Redesigning a minibinder against the cysteine metabolism repressor

The starting design is an 82-residue minibinder that lays two helices against a mostly helical patch of the cysteine metabolism repressor from Bacillota. All structures and outcomes here come from computation, not measurement.

Target sequence: MMVSTKGRYALRVMVELAARGLEEFVPLKEIAEHQEISEKYLEAIMKSLVKEGLVTGLRGKGGGYRLSKPPAQYTVGSILKVTEGSLAPVACLGQNAAPCPRAERCATYPMWKRLNQLIDDFFEGITLEQLAGESQGQNGGHYVI

Starting binder sequence: NLLQILILRRQIRKIEKVEKKLEKKKNKLKAKLAKAEAKAGGKAKEDPEVQRLEAEIEAVSDVIDPLLDMIAEKKEKIKFLQ

A model of the two together, with the target as the first chain:
């Protein structure tokens, strides 16, 4: 498993929208400039996030994007599942995988299942609010990314 | 890493050529959609030709989006090689 550029960019965008609050729509161009993502690619990312209900879009003057719900109601896992489709470490545990016929005989399957649960627990255990707050704390600690 | 950067840039250009052709097709469909919406007036959402054009535009977008993902991944690799 490797988190895609789309997934990484989506998380950065969601963190920025969390910092901007739920009242104002943030223009696409402003997000693209701040995050250093091309407008065309950001538009494609935002289309995915809007389609899945994570972000609300508004067309026209004064439009843009904002979170659909408070940051505490998102998990990193929920955002990454939109961009990656599945967080499973191996194909036989993927979202659309058929039950593995070798599961009872496979020496490594119990290990992969445990890793899959560990990955899911890790990402589902981090809220967008927590992620956005850690970014601000890093600035206060002098060690910023 | 200069050779790797040049290879990645060439791959990006090849993908961008395909993506640009698809964007032109999408723009032509959008122009047809605008005409069909104007012709249908207030019932544009229910018009079969409008619905057909919207589906075609969505289908083209579904081909374009993975190409944009590929370009973004390769550009990120170049950043780490510089």
């Amino acid at each position: 498993m490797m988190v895609s550029t789309k997934g990484r960019y989506a998380l950065r965008v969601m963190v920025e929208l969390a910092a901007r609050g739920l009242e104002e729509f943030v223009p696409l161009k402003e997000i693209a400039e701040h995050q250093e993502i091309s407008e065309k690619y950001l538009e494609a990312i935002m289309k995915s996030l809007v389609k899945e209900g994570l972000v609300t879009g508004l067309r026209g003057k004064g439009g843009g994007y904002r979170l659909s719900k408070p940051p505490a109601q998102y998990t990193v896992g929920s955002i990454l599942k939109v961009t990656e489709g599945s967080l499973a470490p191996v194909a036989c545990l993927g979202q659309n995988a058929a039950p593995c016929p070798r599961a009872e005989r496979c020496a490594t399957y119990p290990m992969w299942k445990r890793l899959n649960q560990l990955i899911d627990d890790f990402f589902e255990g981090i809220t967008l609010e927590q992620l956005a707050g850690e970014s601000q704390g890093q600035n206060g600690g002098h060690y910023v990314i | 890493n200069l050779l790797q950067i040049l290879i990645l840039r060439r791959q990006i250009r090849k993908i961008e050529k395909v993506e640009k052709k698809l964007e032109k097709k999408k723009n032509k469909l959008k122009a047809k959609l605008a005409k069909a919406e104007a012709k249908a007036g207030g019932k544009a959402k229910e018009d079969p030709e409008v619905q057909r054009l919207e589906a075609e535009i969505e289908a083209v977008s579904d081909v374009i989006d993975p190409l944009l993902d590929m370009i973004a991944e390769k550009k990120e690799k170049i950043k780490f090689l510089q």

The binder's second helix supplies most of the interface. Its Leu68, Asp69 and Ala72 gather around target Tyr41, its Glu73 and Glu76 meet the region around target Thr5, and its Asp65 pairs with target Lys47. From the first helix, Glu19 reaches target Lys40. Below, residues belong to the binder unless marked as the target's, and each design is made from the best so far, the incumbent.

The first design puts alanine in place of Lys28, a first-helix residue with no lasting target contact. Predicted scoring places it about level with the incumbent, which stays. Alanine makes no steady contact either, which probably explains the indifference.

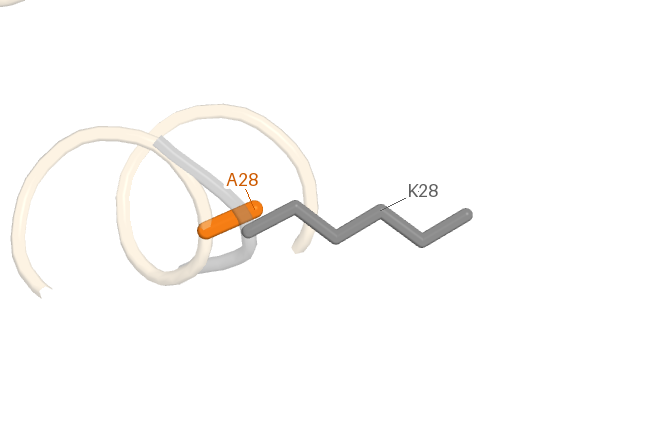
Alanine in place of Lys28, with no target residue near enough to draw; close-ups show old side chains in gray, new ones in orange and target residues in blue. Each close-up shows one of several predicted models, with close polar atoms joined by dashes; only those that persist from model to model count as bonds in the text.

Next come alanine in place of Asp69, asparagine in place of Glu73 and methionine in place of Glu76. These acids hydrogen-bond to target Tyr41, Thr5 and Tyr9 respectively, and Glu76 also pairs with target Arg8. Relative to the incumbent, the changes are predicted to strongly disfavor complex formation. No reliable pose emerges, plausibly because several polar anchors go at once.

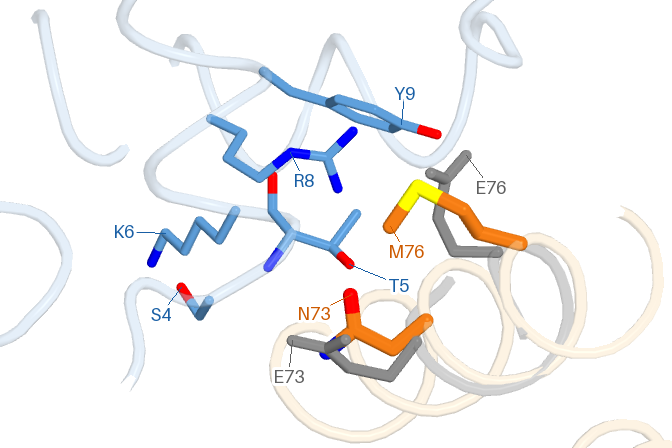
Methionine at 76 and asparagine at 73, overlaid on the earlier pose near target Thr5, Arg8 and Tyr9.

Phenylalanine goes in place of Glu19, glutamine in place of Glu58 and arginine in place of Lys79. Glu19 forms a salt bridge with target Lys40, while Glu58 only grazes target Lys51, and Lys79 target Tyr9 and Glu36. The computed annotation is affinity-reducing. The pose is uncertain, but losing the bridge is a reasonable suspect.

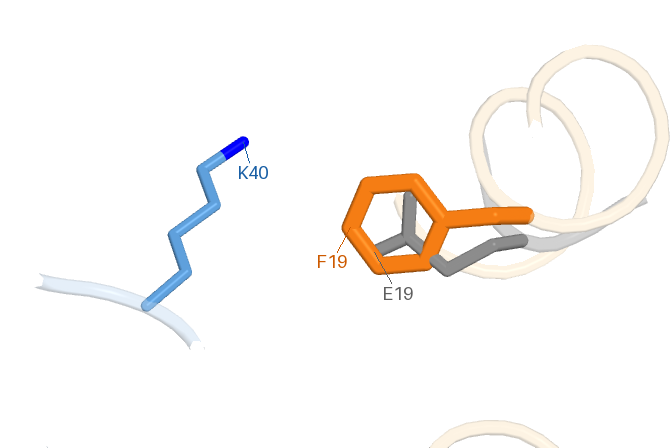
Phenylalanine in place of Glu19, beside target Lys40.

Alanine in place of Glu73 and tyrosine in place of Glu76 alter the residues facing target Thr5, Arg8 and Tyr9. The model says the interface weakens greatly, and it cannot place the binder with confidence. Alanine has no side-chain hydrogen bond to offer and tyrosine no charge for the arginine, so both may contribute.

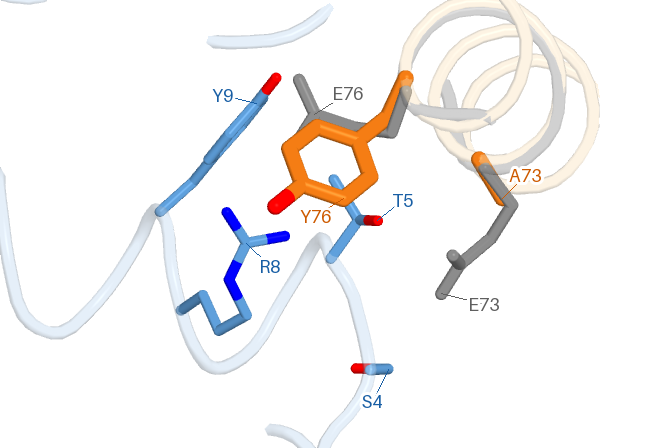
Tyrosine at 76 and alanine at 73, overlaid on the earlier pose near target Thr5, Arg8 and Tyr9.

Another design has glutamate in place of Leu68, which rests against target Lys40 and Tyr41, and isoleucine in place of Asp69, that tyrosine's hydrogen-bond partner. Predicted scoring puts it far below the incumbent. The binder finds no settled position, perhaps because a charge now occupies a nonpolar contact and a hydrocarbon a polar one.

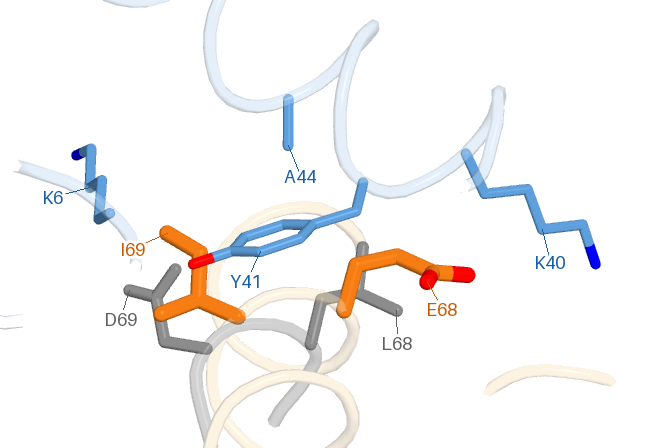
Glutamate at 68 and isoleucine at 69, with target Lys6, Lys40, Tyr41 and Ala44.

Tyrosine in place of Glu19, the partner of target Lys40, comes with leucine in place of Ser61, which skims target Lys47. Relative to the incumbent, the pair seems to disfavor the modelled complex. No dependable pose results, though the loss shared with phenylalanine at 19 suggests that the acid is useful in this design.

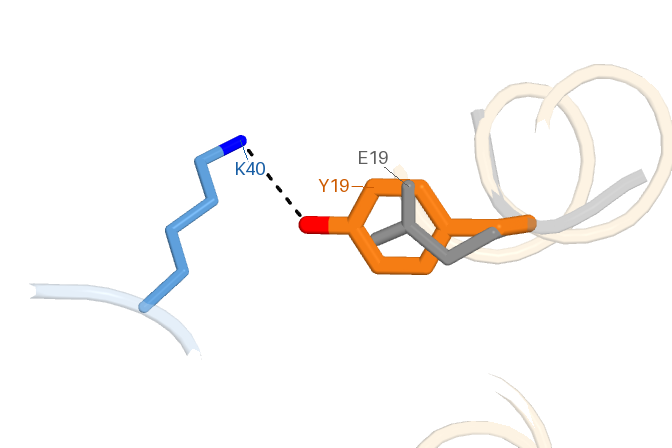
Tyrosine in place of Glu19, beside target Lys40.

Alanine in place of Asp69, which hydrogen-bonds to target Tyr41, is now tried alone. The predicted annotation is affinity-reducing. The placement is unresolved, but this isolates the aspartate's value, probably as an acceptor for the tyrosine hydroxyl.

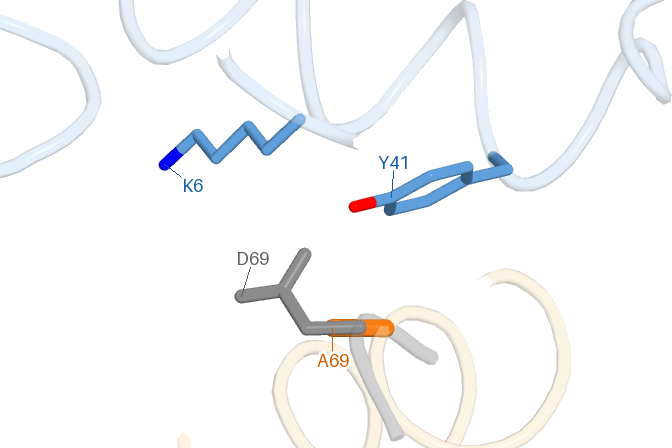
Alanine in place of Asp69, with target Lys6 and Tyr41.

Proline in place of Val18 and aspartate in place of Lys26 change two first-helix residues without steady target contacts. The model says the interface strengthens, and this becomes the incumbent. Asp26 forms a salt bridge with target Lys40, Glu23 settles against that lysine, and Lys30 pairs with target Glu43. Reversing the charge near a lysine is the likely benefit, although Pro18, still out of contact, could act by bending the helix.

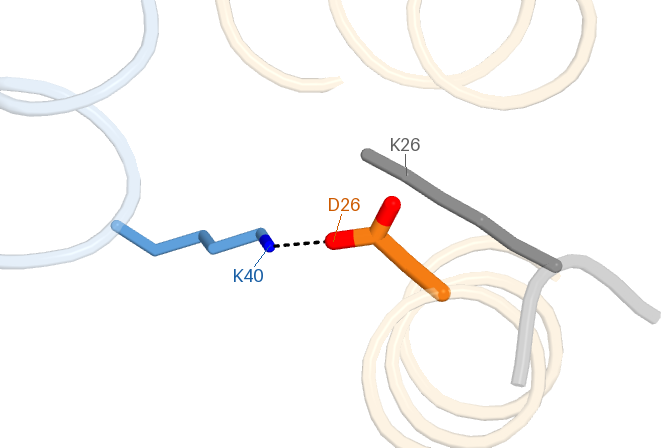
Aspartate in place of Lys26, beside target Lys40.

Next are lysine in place of Glu37, aspartate in place of Ser61 and methionine in place of Leu68. Glu37 pairs with target Arg59, Ser61 brushes target Lys47, and Leu68 lies against target Lys40 and Tyr41. Predicted scoring places the design below the incumbent. Methionine keeps the packing, but Lys37 brings a positive charge near the arginine, and Asp61 gains a bridge to target Lys47 as Asp65 loses its own. Repulsion with no compensating gain may explain the drop.

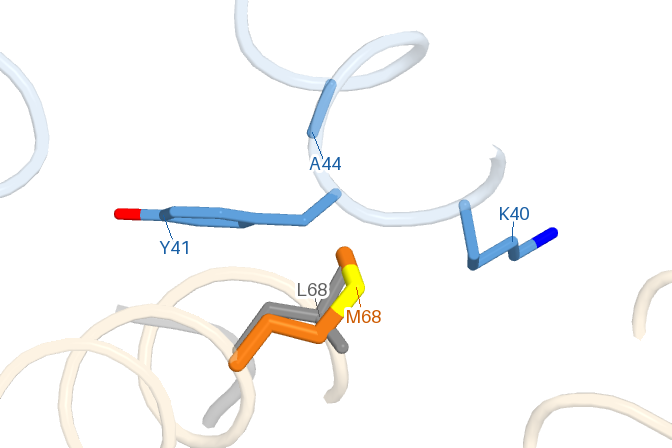
Methionine in place of Leu68, with target Lys40, Tyr41 and Ala44.

Leucine goes in place of Ile64, a second-helix residue lacking any steady target contact. The change is predicted to favor complex formation and is carried forward. Leu64 only just reaches target Lys40, but Asn27 gains a hydrogen bond to it, while Asp26 comes near the like-charged target Glu43. Leucine's different branching may let the helices settle more favorably.

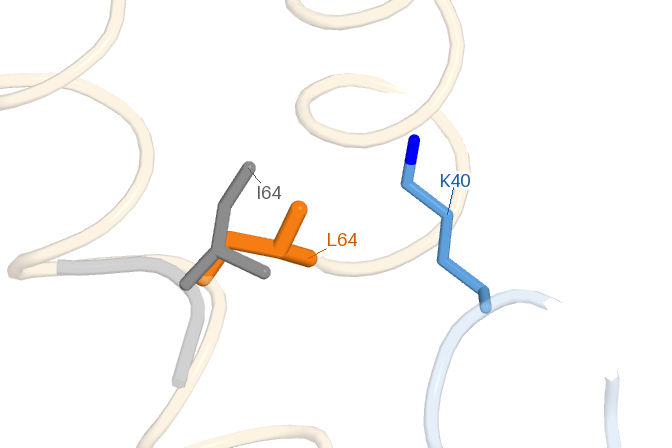
Leucine in place of Ile64, beside target Lys40.

Proline in place of Lys21, which has no regular target partner, accompanies aspartate in place of Asn27, which hydrogen-bonds to target Lys40. The computed annotation is roughly affinity-neutral, so the incumbent stays. Asp27 makes a salt bridge instead, perhaps adding little because Asp26 already pairs with that lysine.

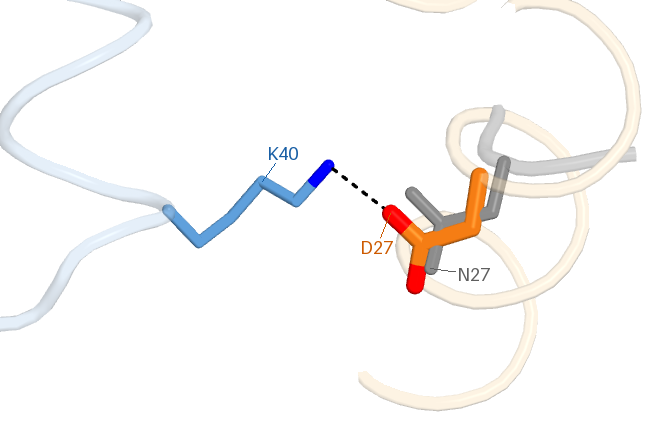
Aspartate in place of Asn27, beside target Lys40.

Glutamate goes in place of Leu64, at the edge of target Lys40, and glutamine in place of Glu73, which hydrogen-bonds to the side chain and backbone of target Thr5. The model says the interface weakens. Glu64 bridges to the lysine, but Asn27 loses its bond there and Gln73 hardly meets the threonine. The lost hydrogen bonds seem to outweigh the new bridge.

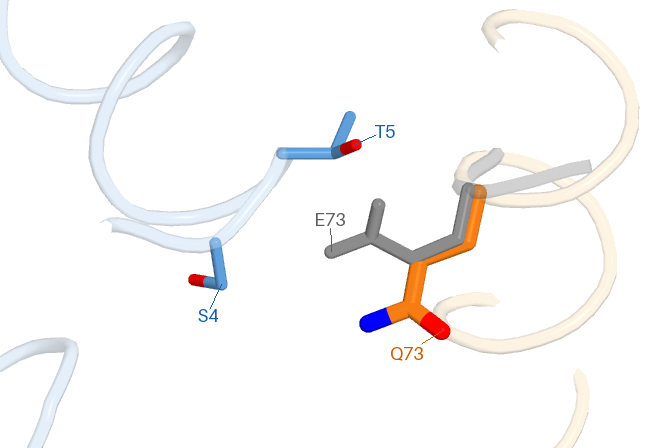
Glutamine in place of Glu73, with target Ser4 and Thr5.

Leucine in place of Asp26 and lysine in place of Leu68 change two neighbors of target Lys40, the second also touching target Tyr41. Predicted scoring puts the design far below the incumbent. It has no trustworthy pose, plausibly because the target lysine loses an acidic partner and faces another positive charge.

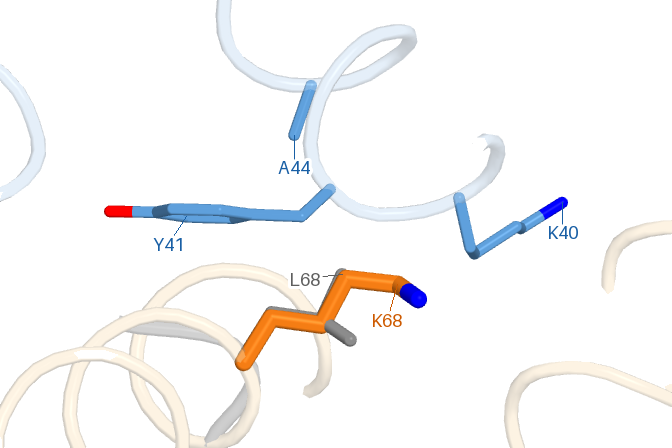
Lysine in place of Leu68, overlaid on the earlier pose near target Lys40, Tyr41 and Ala44.

Serine goes in place of Glu23, arginine in place of Lys30 and isoleucine in place of Ala72. Glu23 leans on target Lys40, Lys30 sits near that lysine while pairing with target Glu43, and Ala72 meets target Tyr41. Relative to the incumbent, the set seems to disfavor the modelled complex. Ser23 makes only faint contact, and Arg30 lacks the bridge. Ile72 reaches target Thr5, Tyr9 and Tyr41, but Asp69 and Glu76 lose their packing against the tyrosines. Crowding and the missing bridge may outweigh new contacts from Glu58 and Ser61 to target Lys47.

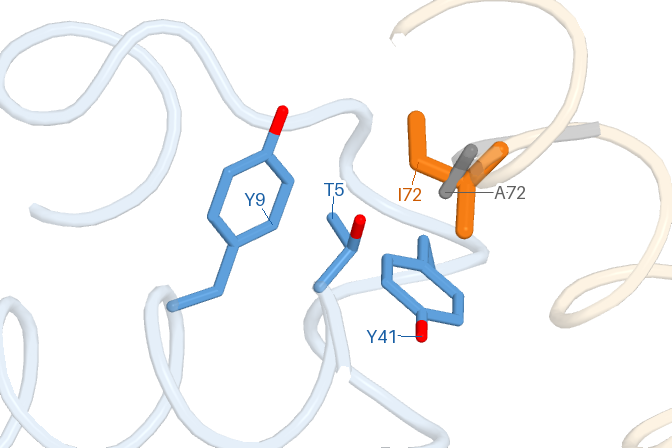
Isoleucine in place of Ala72, with target Thr5, Tyr9 and Tyr41.

Tyrosine in place of Ala34 enlarges a first-helix residue with no persistent target contact. The predicted annotation is about affinity-neutral, and the incumbent stands. The ring merely grazes target Arg59, apparently too lightly to matter.

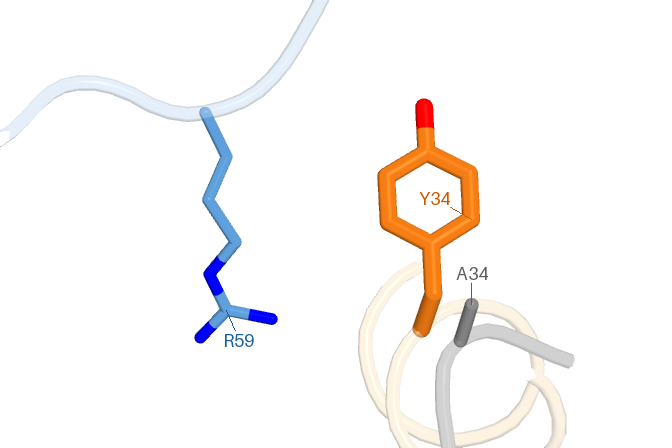
Tyrosine in place of Ala34, beside target Arg59.

Tyrosine goes in place of Glu23, which rests on target Lys40, and serine in place of Glu73, the partner of target Thr5. The model says the interface weakens sharply. Ser73 scarcely reaches the threonine, probably being too short. Tyr23 keeps the packing and Glu19 pairs with target Lys40 again, but Asp26 and Asn27 lose their bonds to it, so both sites may contribute.

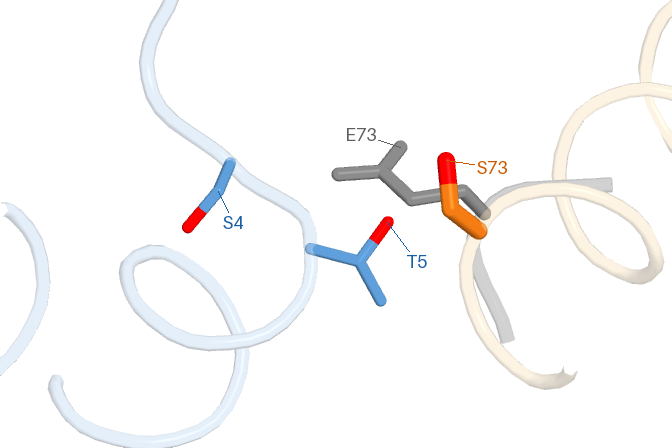
Serine in place of Glu73, with target Ser4 and Thr5.

Serine in place of Glu23 and tyrosine in place of Ala34 now join aspartate in place of Glu76. Glu23 touches target Lys40, Ala34 has no steady partner, and Glu76 engages target Thr5, Arg8 and Tyr9. Predicted scoring places this design above the incumbent, which it replaces. Asp76 keeps the salt bridge and hydrogen bond, and Phe80 now lies against target Arg8, though Asp69 loses its packing against target Tyr41. Ser23 still meets the lysine, and Tyr34 skims target Arg59. The shorter acid may allow a closer approach, but its effect is not isolated.

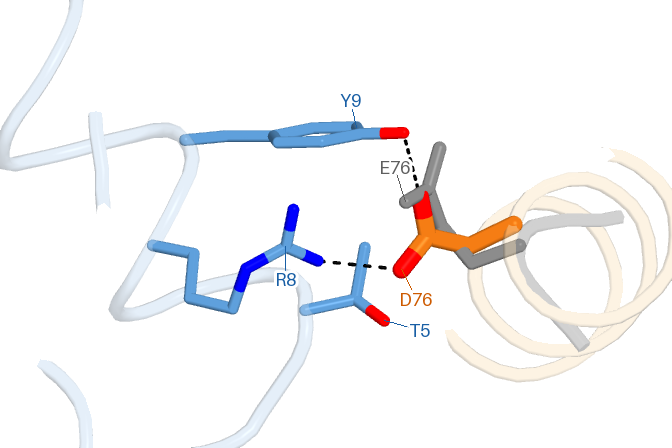
Aspartate in place of Glu76, with target Thr5, Arg8 and Tyr9.

Tyrosine in place of Leu68 and leucine in place of Ala72 alter two residues lying against target Tyr41. Relative to the incumbent, they are predicted to disfavor complex formation heavily. No convincing pose is found, suggesting too little room for the added bulk.

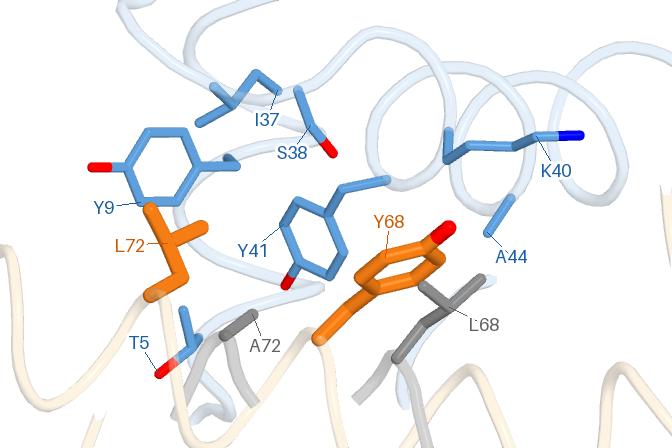
Tyrosine at 68 and leucine at 72, overlaid on the earlier pose near target Thr5, Tyr9, Lys40 and Tyr41.

Arginine goes in place of Asp26, which pairs with target Lys40 but sits near target Glu43. The computed annotation is strongly affinity-reducing. Arg26 pairs with the glutamate instead, Glu19 and Ser23 bond to target Lys40, and Glu54 to target Arg59, while Asn27 and Ser61 lose hydrogen bonds. These substitute contacts apparently cannot replace an acid at 26.

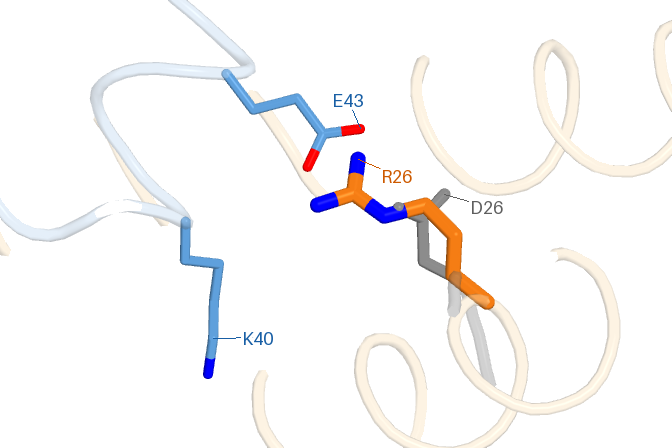
Arginine in place of Asp26, with target Lys40 and Glu43.

The best design overall carries Pro18, Ser23, Asp26, Tyr34, Leu64 and Asp76. It is predicted to be far better than the start, with a confidently modelled interface.

Final binder sequence: NLLQILILRRQIRKIEKPEKKLSKKDNKLKAKLYKAEAKAGGKAKEDPEVQRLEAEIEAVSDVLDPLLDMIAEKKDKIKFLQ

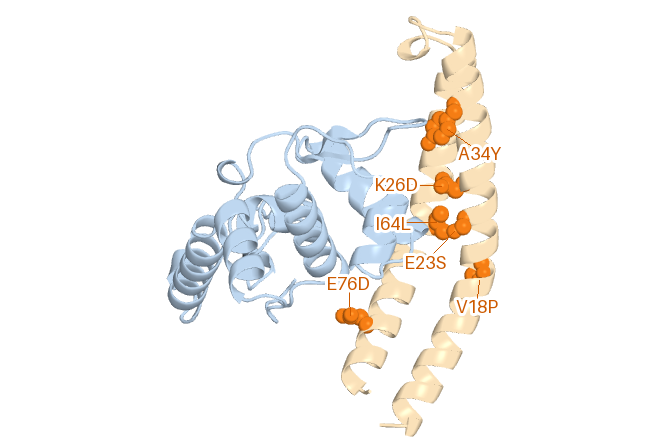
The final complex, with the target pale blue, the binder pale orange and side chains that differ from the start as orange spheres.

The predictions favor a binder that meets this target's positive charges with well-placed acids: Asp26 for target Lys40, Glu37 for target Arg59, Asp65 for target Lys47 and Asp76 for target Arg8. Hydrogen bonds from Asn27 and Ser61, packing from Phe80, and Lys30's bridge to target Glu43 support them. Around target Tyr41, the preferred arrangement is a medium nonpolar side chain at 68, a hydrogen-bond acceptor at 69 and a small residue at 72. Glu73 also seems worth keeping, since every design replacing it fares worse, although it is never changed alone and is not among the final design's main contacts.

The predictions disfavor positive charge at 26. Judging from combined changes, they also disfavor positive charge at 37, either charge at 68, extra bulk at 68 and 72, and an uncharged residue at 76. A new salt bridge is not expected to help when it comes at the cost of established contacts.